# Fitting a nanobody to a PadR domain

The surface covered by this nanobody was mostly one helix, with a threonine and a valine near its start and a run of largely charged side chains farther along. A neighbouring strand and the end of another helix offered backbone groups for hydrogen bonding. The target was a transcription regulator PadR N-terminal domain-containing protein from Actinomycetes. All structures and binding outcomes here were computed, and none was checked by experiment.

Target sequence: MPRRSWPAEWQRGLLPAVVLGMLNQRPQHGYAIAQELERCGWGTIRGGTLYPTFRNLEAQQLIAGTWEAQDRGPARKYYHLTTDGVRAAAEHRIAWDRLSQSMSGLLGREESHDA

Starting nanobody: QVQLVESGGGLVQAGGSLRLSCAASGNTPRFVAAGWYRQTPGSQRELVATIYRRRGGGAGNTNYVDSVKGRFTISGDNAKNTVYLQMSSLKPEDTAVYYCNLVFLNEPKGRADDYWGQGTQVTVSS

Predicted complex (target, then binder):
Amino acid sequence: MPRRSWPAEWQRGLLPAVVLGMLNQRPQHGYAIAQELERCGWGTIRGGTLYPTFRNLEAQQLIAGTWEAQDRGPARKYYHLTTDGVRAAAEHRIAWDRLSQSMSGLLGREESHDA
Amino acid sequence: QVQLVESGGGLVQAGGSLRLSCAASGNTPRFVAAGWYRQTPGSQRELVATIYRRRGGGAGNTNYVDSVKGRFTISGDNAKNTVYLQMSSLKPEDTAVYYCNLVFLNEPKGRADDYWGQGTQVTVSS
């Protein structure tokens, strides 16, 4: 199984923002989000972690979904953003750009003397 | 300040059609998302449809709640900063005040701003 490239604690705090960002690119099913996160190095995201994230985002009215019947197993939700969700995703992207630049400085990347 | 002008509501027979529009006034940037919401007395405002632009300016993602899917179409004209809701096969259950919501980026301030219209009544008689 792919190993995460960063601490698991960071994933817990960032997962809601990443879900909003992914849905901002396209609406999709919850399991498709989990598959893409694994492909991107987040490791296996279990339903017991991901579903509460979706539920919380729905409760905040940032995402909405429709139920899709399946041949096997329970119905799955196909999610999309509300307009509040798009606003939040945009603000999270901007905040991340600022945070990542700050983190790079604070974590002490070595620079050339002439930099 | 952005002002929204909504139009297109009114009274229509069941099975009929209406087209709502919502235009942003002034010299505003292009909206990045728009939505239509509706509300009946005594209930919370509910989402009806959204459109949001994919990164890179391609065709937008359009999404609908189950109760209107196949009957309503949201579209946008970013050159005019206008969003539309084409409503077809209207049912008495669609009777509500319809509100538009537009979202704009304010990247210098690190935020996104949204604006609401005042609402337009849609009444569908049986």

Residues are numbered sequentially along each chain, not by an antibody scheme, and belong to the nanobody unless marked as the target's.

In the starting model, Tyr37 and Asn101 hydrogen-bonded to target Thr83, while Thr50 and Tyr52 bonded to the target's backbone. The third binding loop, CDR3, lay along the helix. Each mutant was built on the running best, initially this design, and compared with it.

1. The first mutant had valine in place of Ala33, tyrosine in place of Gly35, histidine in place of Asn101 and proline in place of Leu105. It was predicted to bind far worse. In CDR1, Ala33 had rested against target Val86 and Gly35 had grazed target Thr83, the partner of Asn101. No reliable pose emerged, perhaps because larger side chains crowded the start of the helix.

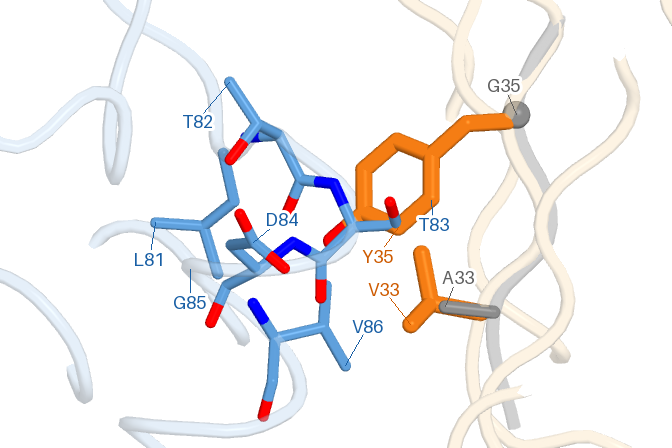
Tyrosine in place of Gly35 and valine in place of Ala33, overlaid on the earlier pose near target Thr83 and Val86, with old side chains gray, new ones orange and target residues blue. The close-ups each come from a single predicted structure, whose polar contacts are dashed; the discussion ignores those that don't recur across predictions.

2. With isoleucine in place of Thr50 and tyrosine in place of Arg111, predicted binding was essentially unchanged. In CDR2, Ile50 packed against target Thr82 and Thr83, but positions 50 and 52 both lost their hydrogen bonds to the backbone of target Leu81. New packing by Leu47 and Arg55 may have compensated. Tyr111 only brushed target Glu91 and Ile94, as arginine had. Neither swap was kept.

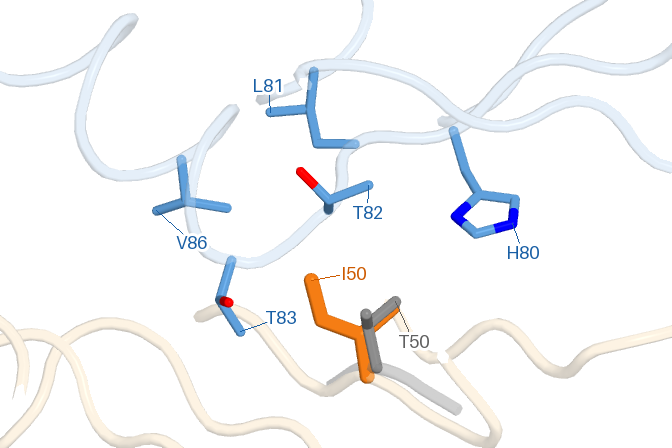
Isoleucine in place of Thr50, beside target Leu81, Thr82 and Thr83.

3. Glutamine in place of Ala33, with glutamate in place of Asp114, was predicted to impair binding severely. Asp114 in CDR3 had leaned on target Arg87, close to the negative charge of target Asp84. Glutamate kept that like charge, while glutamine put a longer, polar group where alanine had met target Val86. Either could explain the lack of a dependable pose.

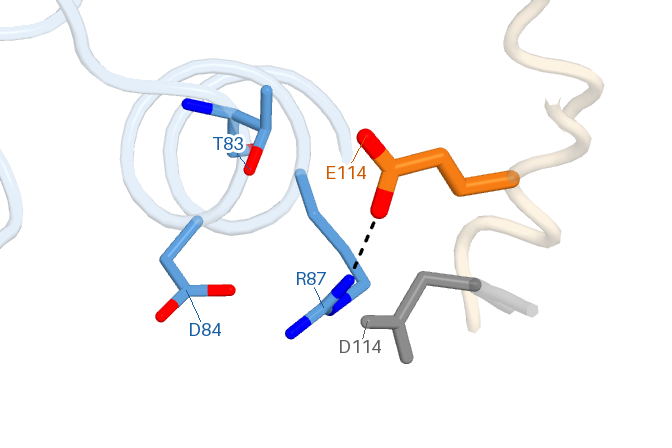
Glutamate in place of Asp114, near target Asp84 and Arg87.

4. A mutant with arginine in place of Pro108 and tyrosine in place of Arg111 scored far below the running best and could not be placed with confidence. Pro108 had made no lasting target contact, and Tyr111 had been tolerated in mutant 2, so contacts offered little explanation. Proline's rigid ring may have helped to shape CDR3.

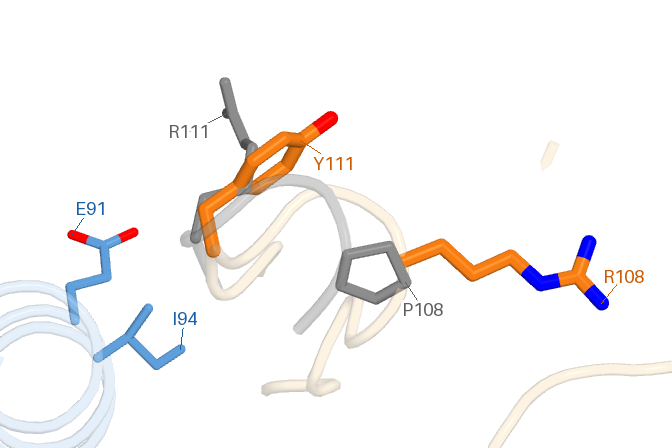
Arginine in place of Pro108 and tyrosine in place of Arg111, overlaid on the earlier pose with target Glu91 and Ile94.

5. Next came lysine in place of Arg53, aspartate in place of Val103, threonine in place of Glu107 and isoleucine in place of Ala112. Predicted binding was sharply reduced, with no trustworthy pose. Val103 had packed against target Thr83 and Arg87, and Glu107 had formed a salt bridge with target Arg93. Burying a charge, losing that bridge and enlarging Ala112 against the helix were all plausible costs.

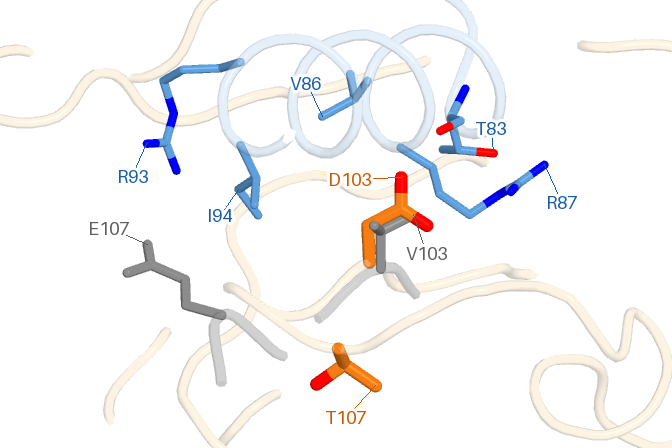
Aspartate in place of Val103 and threonine in place of Glu107, overlaid on the earlier pose with target Thr83, Arg87 and Arg93.

6. Leucine in place of Ala33, threonine in place of Gly110, isoleucine in place of Arg111 and lysine in place of Ala112 were together predicted to be very damaging. Ala112 had nestled against target Arg87 and Glu91, its backbone hydrogen-bonding to the glutamate. The new arrangement was uncertain, but both alanines may have occupied spaces too tight for their replacements.

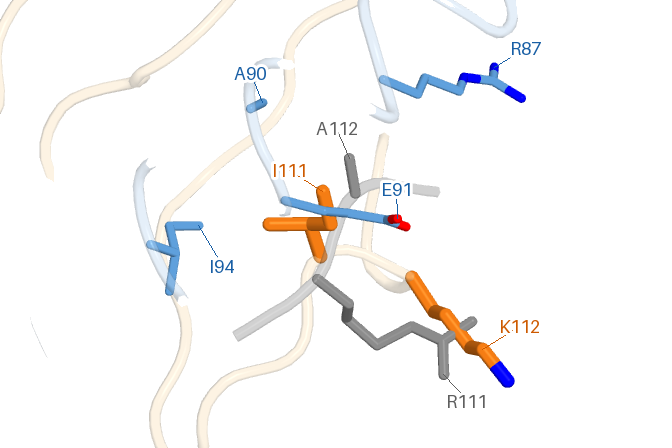
Isoleucine in place of Arg111 and lysine in place of Ala112, near target Arg87, Glu91 and Ile94.

7. With phenylalanine in place of Tyr52 and asparagine in place of Gly110, the nanobody was predicted to bind much worse. Tyr52 had bonded to the backbone of target Leu23 and Leu81 while packing against target Asn24, Leu81 and Val86. Phenylalanine kept the ring without its hydrogen-bonding hydroxyl, possibly a poor bargain. Gly110 had only skimmed the helix, and no reliable pose emerged to help separate the two effects.

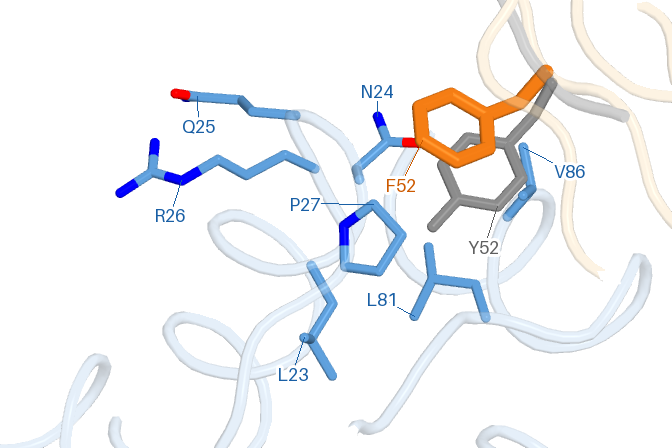
Phenylalanine in place of Tyr52, among target Leu23, Asn24, Leu81 and Val86.

8. Isoleucine in place of each of Thr28, Val32 and Tyr52, with arginine in place of Lys109, was predicted to improve binding. Ile32 packed against target Val86, which valine had scarcely reached, and Ile52 met the same residue. Ile28 and Arg109 made no stable contact. Both Tyr52's hydrogen bonds and Thr50's bond to target Leu81 were gone, suggesting that hydrophobic packing around the valine could outweigh them. This became the running best.

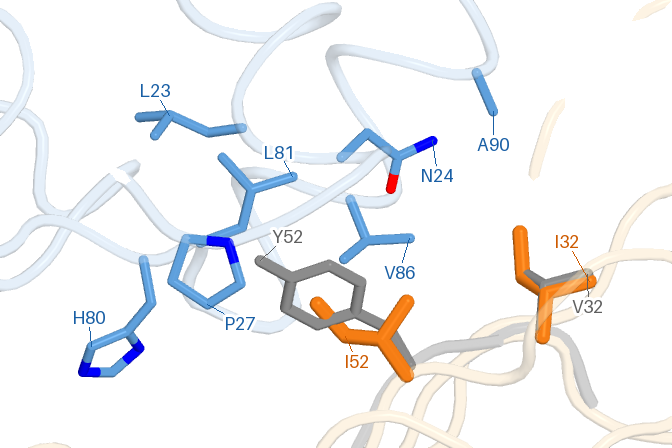
Isoleucine in place of both Tyr52 and Val32, near target Leu81 and Val86.

9. Tryptophan in place of both Ile32 and Ile52, asparagine in place of Gly35 and arginine in place of Ala112 greatly reduced predicted binding. Both isoleucines had pressed against target Val86, and two indole rings were probably too much for that space. The other swaps also added bulk at the interface, and no convincing pose remained.

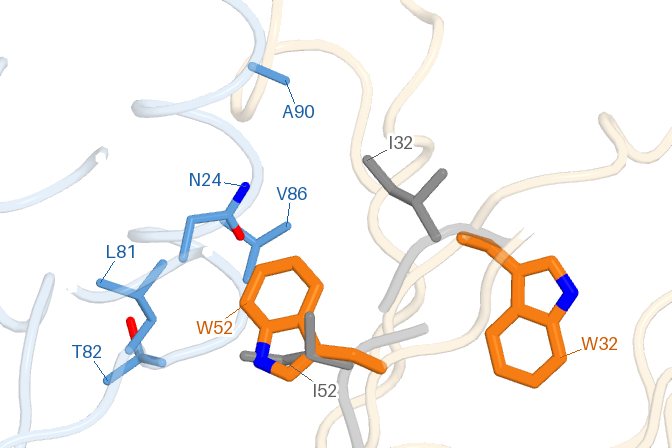
Tryptophan in place of both Ile32 and Ile52, overlaid on the earlier pose with target Leu81 and Val86.

10. The mutant carrying proline in place of Ala33 and histidine in place of Asp114 scored far below the running best. In that design Asp114 had formed a salt bridge with target Arg87, which histidine could not replace. Proline may also have distorted the backbone facing target Val86, though the model was too uncertain to show it.

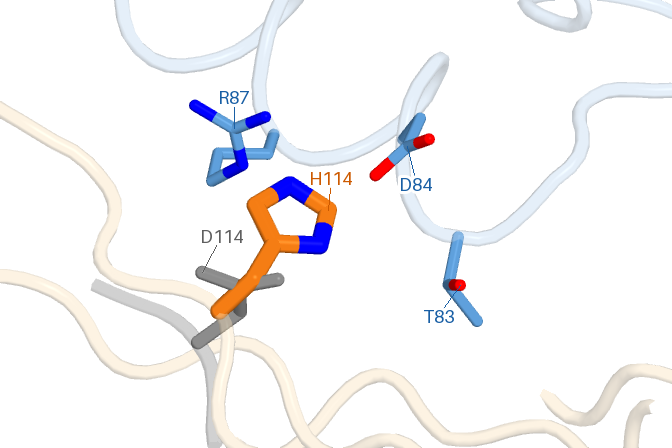
Histidine in place of Asp114, overlaid on the earlier pose with target Asp84 and Arg87.

11. Phenylalanine in place of Val103 and alanine in place of Gly110 were predicted to impair binding heavily, leaving the pose unresolved. Val103 had fitted against target Thr83 and Arg87, whereas Gly110 had merely grazed target Ile94. An oversized ring seemed the likelier cause, though losing glycine's flexibility could have contributed.

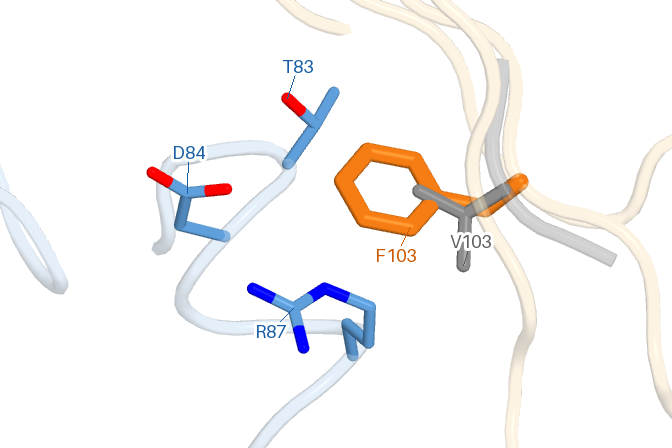
Phenylalanine in place of Val103, overlaid on the earlier pose with target Thr83 and Arg87.

12. This mutant combined valine in place of Ile32, histidine in place of Ile52, glutamate in place of Val103 and phenylalanine in place of Ala112. It was predicted to bind far worse and had no dependable pose. It gave up both isoleucines on target Val86 and put a charge and a ring where compact side chains had met target Arg87. Any of these could have spoiled the fit.

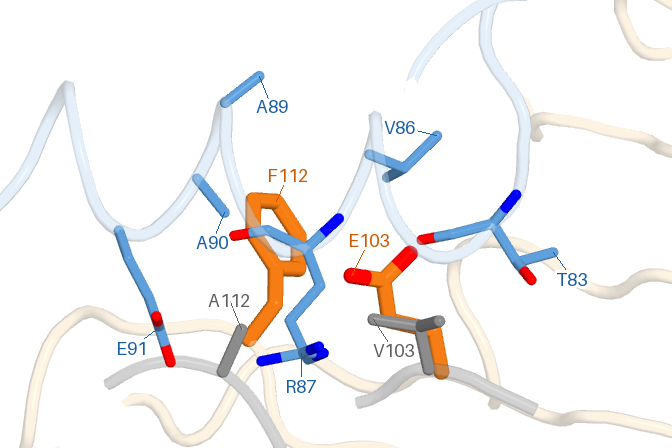
Phenylalanine in place of Ala112 and glutamate in place of Val103, overlaid on the earlier pose with target Thr83, Arg87 and Glu91.

13. Tyrosine in place of Phe31 and isoleucine in place of Arg53 were together predicted to be advantageous. Neither position, in CDR1 and CDR2 respectively, held a steady target contact before or after, so contacts did not explain the gain. An indirect effect on neighbouring Ile32 and Ile52 was possible. Both swaps joined the running best.

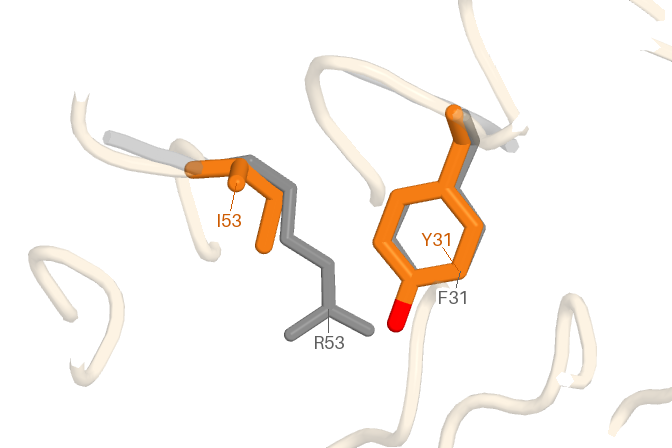
Tyrosine in place of Phe31 and isoleucine in place of Arg53, with no target residue close enough to draw.

14. With glycine in place of Ala33 and asparagine in place of Gly110, predicted binding was improved. Gly33 only brushed target Val86, but Val103 now packed against that valine, Ile52 reached target Leu81, and Thr50 regained its bond to that leucine's backbone. Removing a methyl group may have let the surfaces settle closer. Asn110 lightly touched target Ile94 and Arg98, and its presence here pointed to Phe52 as the likelier problem in mutant 7. Both swaps were carried forward.

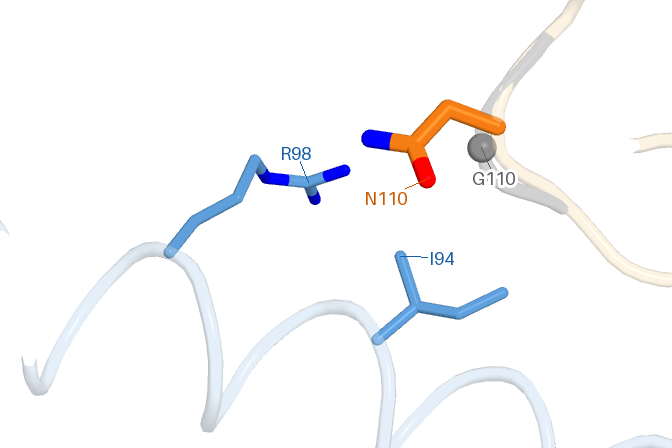
Asparagine in place of Gly110, near target Ile94 and Arg98.

15. Histidine in place of Ala34, asparagine in place of Gly35, lysine in place of Asn110 and glutamine in place of Ala112 gave a mutant that scored far below the running best. Ala34 and Gly35 had sat just within reach of target Thr83, and Ala112 against target Arg87 and Glu91. Crowding, or repulsion between Lys110 and target Arg98, might explain why no clear pose emerged.

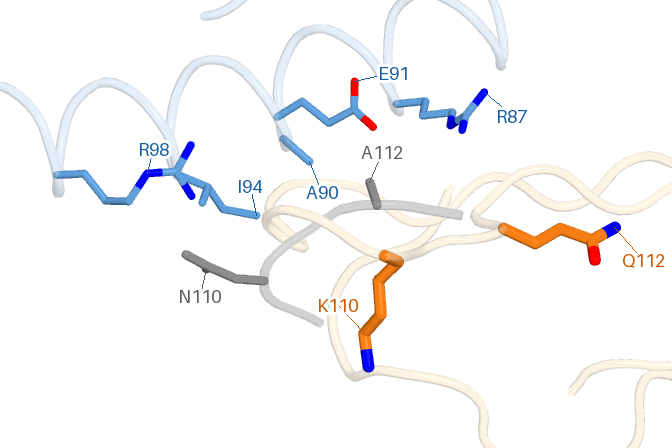
Glutamine in place of Ala112 and lysine in place of Asn110, overlaid on the earlier pose with target Arg87, Glu91 and Arg98.

16. Asparagine in place of Arg55 and glutamine in place of Arg111 were predicted to be tolerated, with no clear gain. The CDR2 swap removed a positive charge near target Arg93 and left no lasting contact, while Gln111 still grazed target Ile94. The like-charge pairing apparently cost little, and the running best stayed as it was.

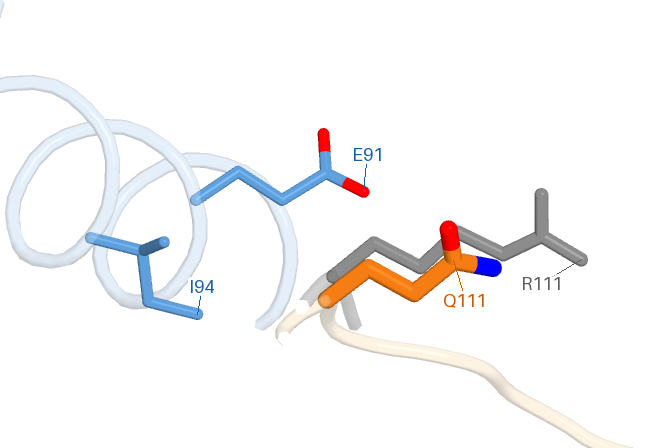
Glutamine in place of Arg111, near target Glu91 and Ile94.

17. Phenylalanine in place of Gly33, with leucine in place of Asn110, was predicted to be highly damaging. Gly33 had lain beside target Val86, and Asn110 near target Ile94 and Arg98. As with every mutant that enlarged position 33, there was no reliable pose, which suggested too little room for the ring without clearing the leucine.

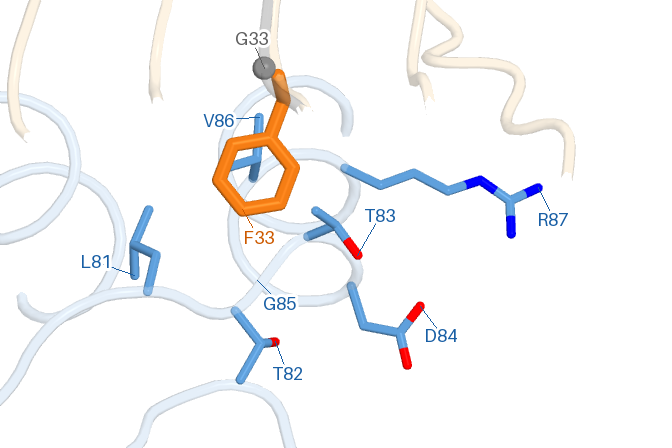
Phenylalanine in place of Gly33, overlaid on the earlier pose with target Thr83 and Val86.

The best design overall was mutant 14, which had a confidently modelled interface and was predicted to bind far better than the start. Its accumulated swaps gave it Ile28, Tyr31, Ile32, Gly33, Ile52, Ile53, Arg109 and Asn110.

Final sequence: QVQLVESGGGLVQAGGSLRLSCAASGNIPRYIGAGWYRQTPGSQRELVATIIIRRGGGAGNTNYVDSVKGRFTISGDNAKNTVYLQMSSLKPEDTAVYYCNLVFLNEPRNRADDYWGQGTQVTVSS

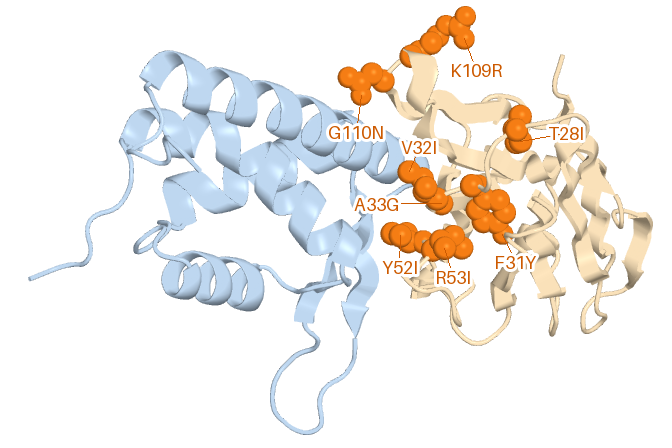
The whole final complex, with the target pale blue, the nanobody pale orange and side chains that differ from the start as orange spheres.

For this target, the predictions favored compact hydrophobic side chains around its Val86, supplied by Ile32, Ile52 and Val103, with glycine beside them at position 33. Polar anchors bordered that patch: Tyr37 and Asn101 bonded to target Thr83, and Thr50, which appeared replaceable, bonded to the backbone of target Leu81. Ala112 fitted against target Arg87 and Glu91. The framework contributed too, with Asp66 bonding to the backbone of target Trp67 and Lys69 forming a salt bridge with target Glu68.

The predictions disfavored mutants with added bulk at nanobody positions 33, 35 or 112, an acid or a ring at 103, or phenylalanine, histidine or tryptophan at 52. Mutants that replaced Pro108 or Asp114 also fared poorly, while positions 55 and 111 allowed some change. Because swaps always came in groups, these preferences remain inferences, but together they favored small residues facing the helix and branched aliphatic ones around its valine.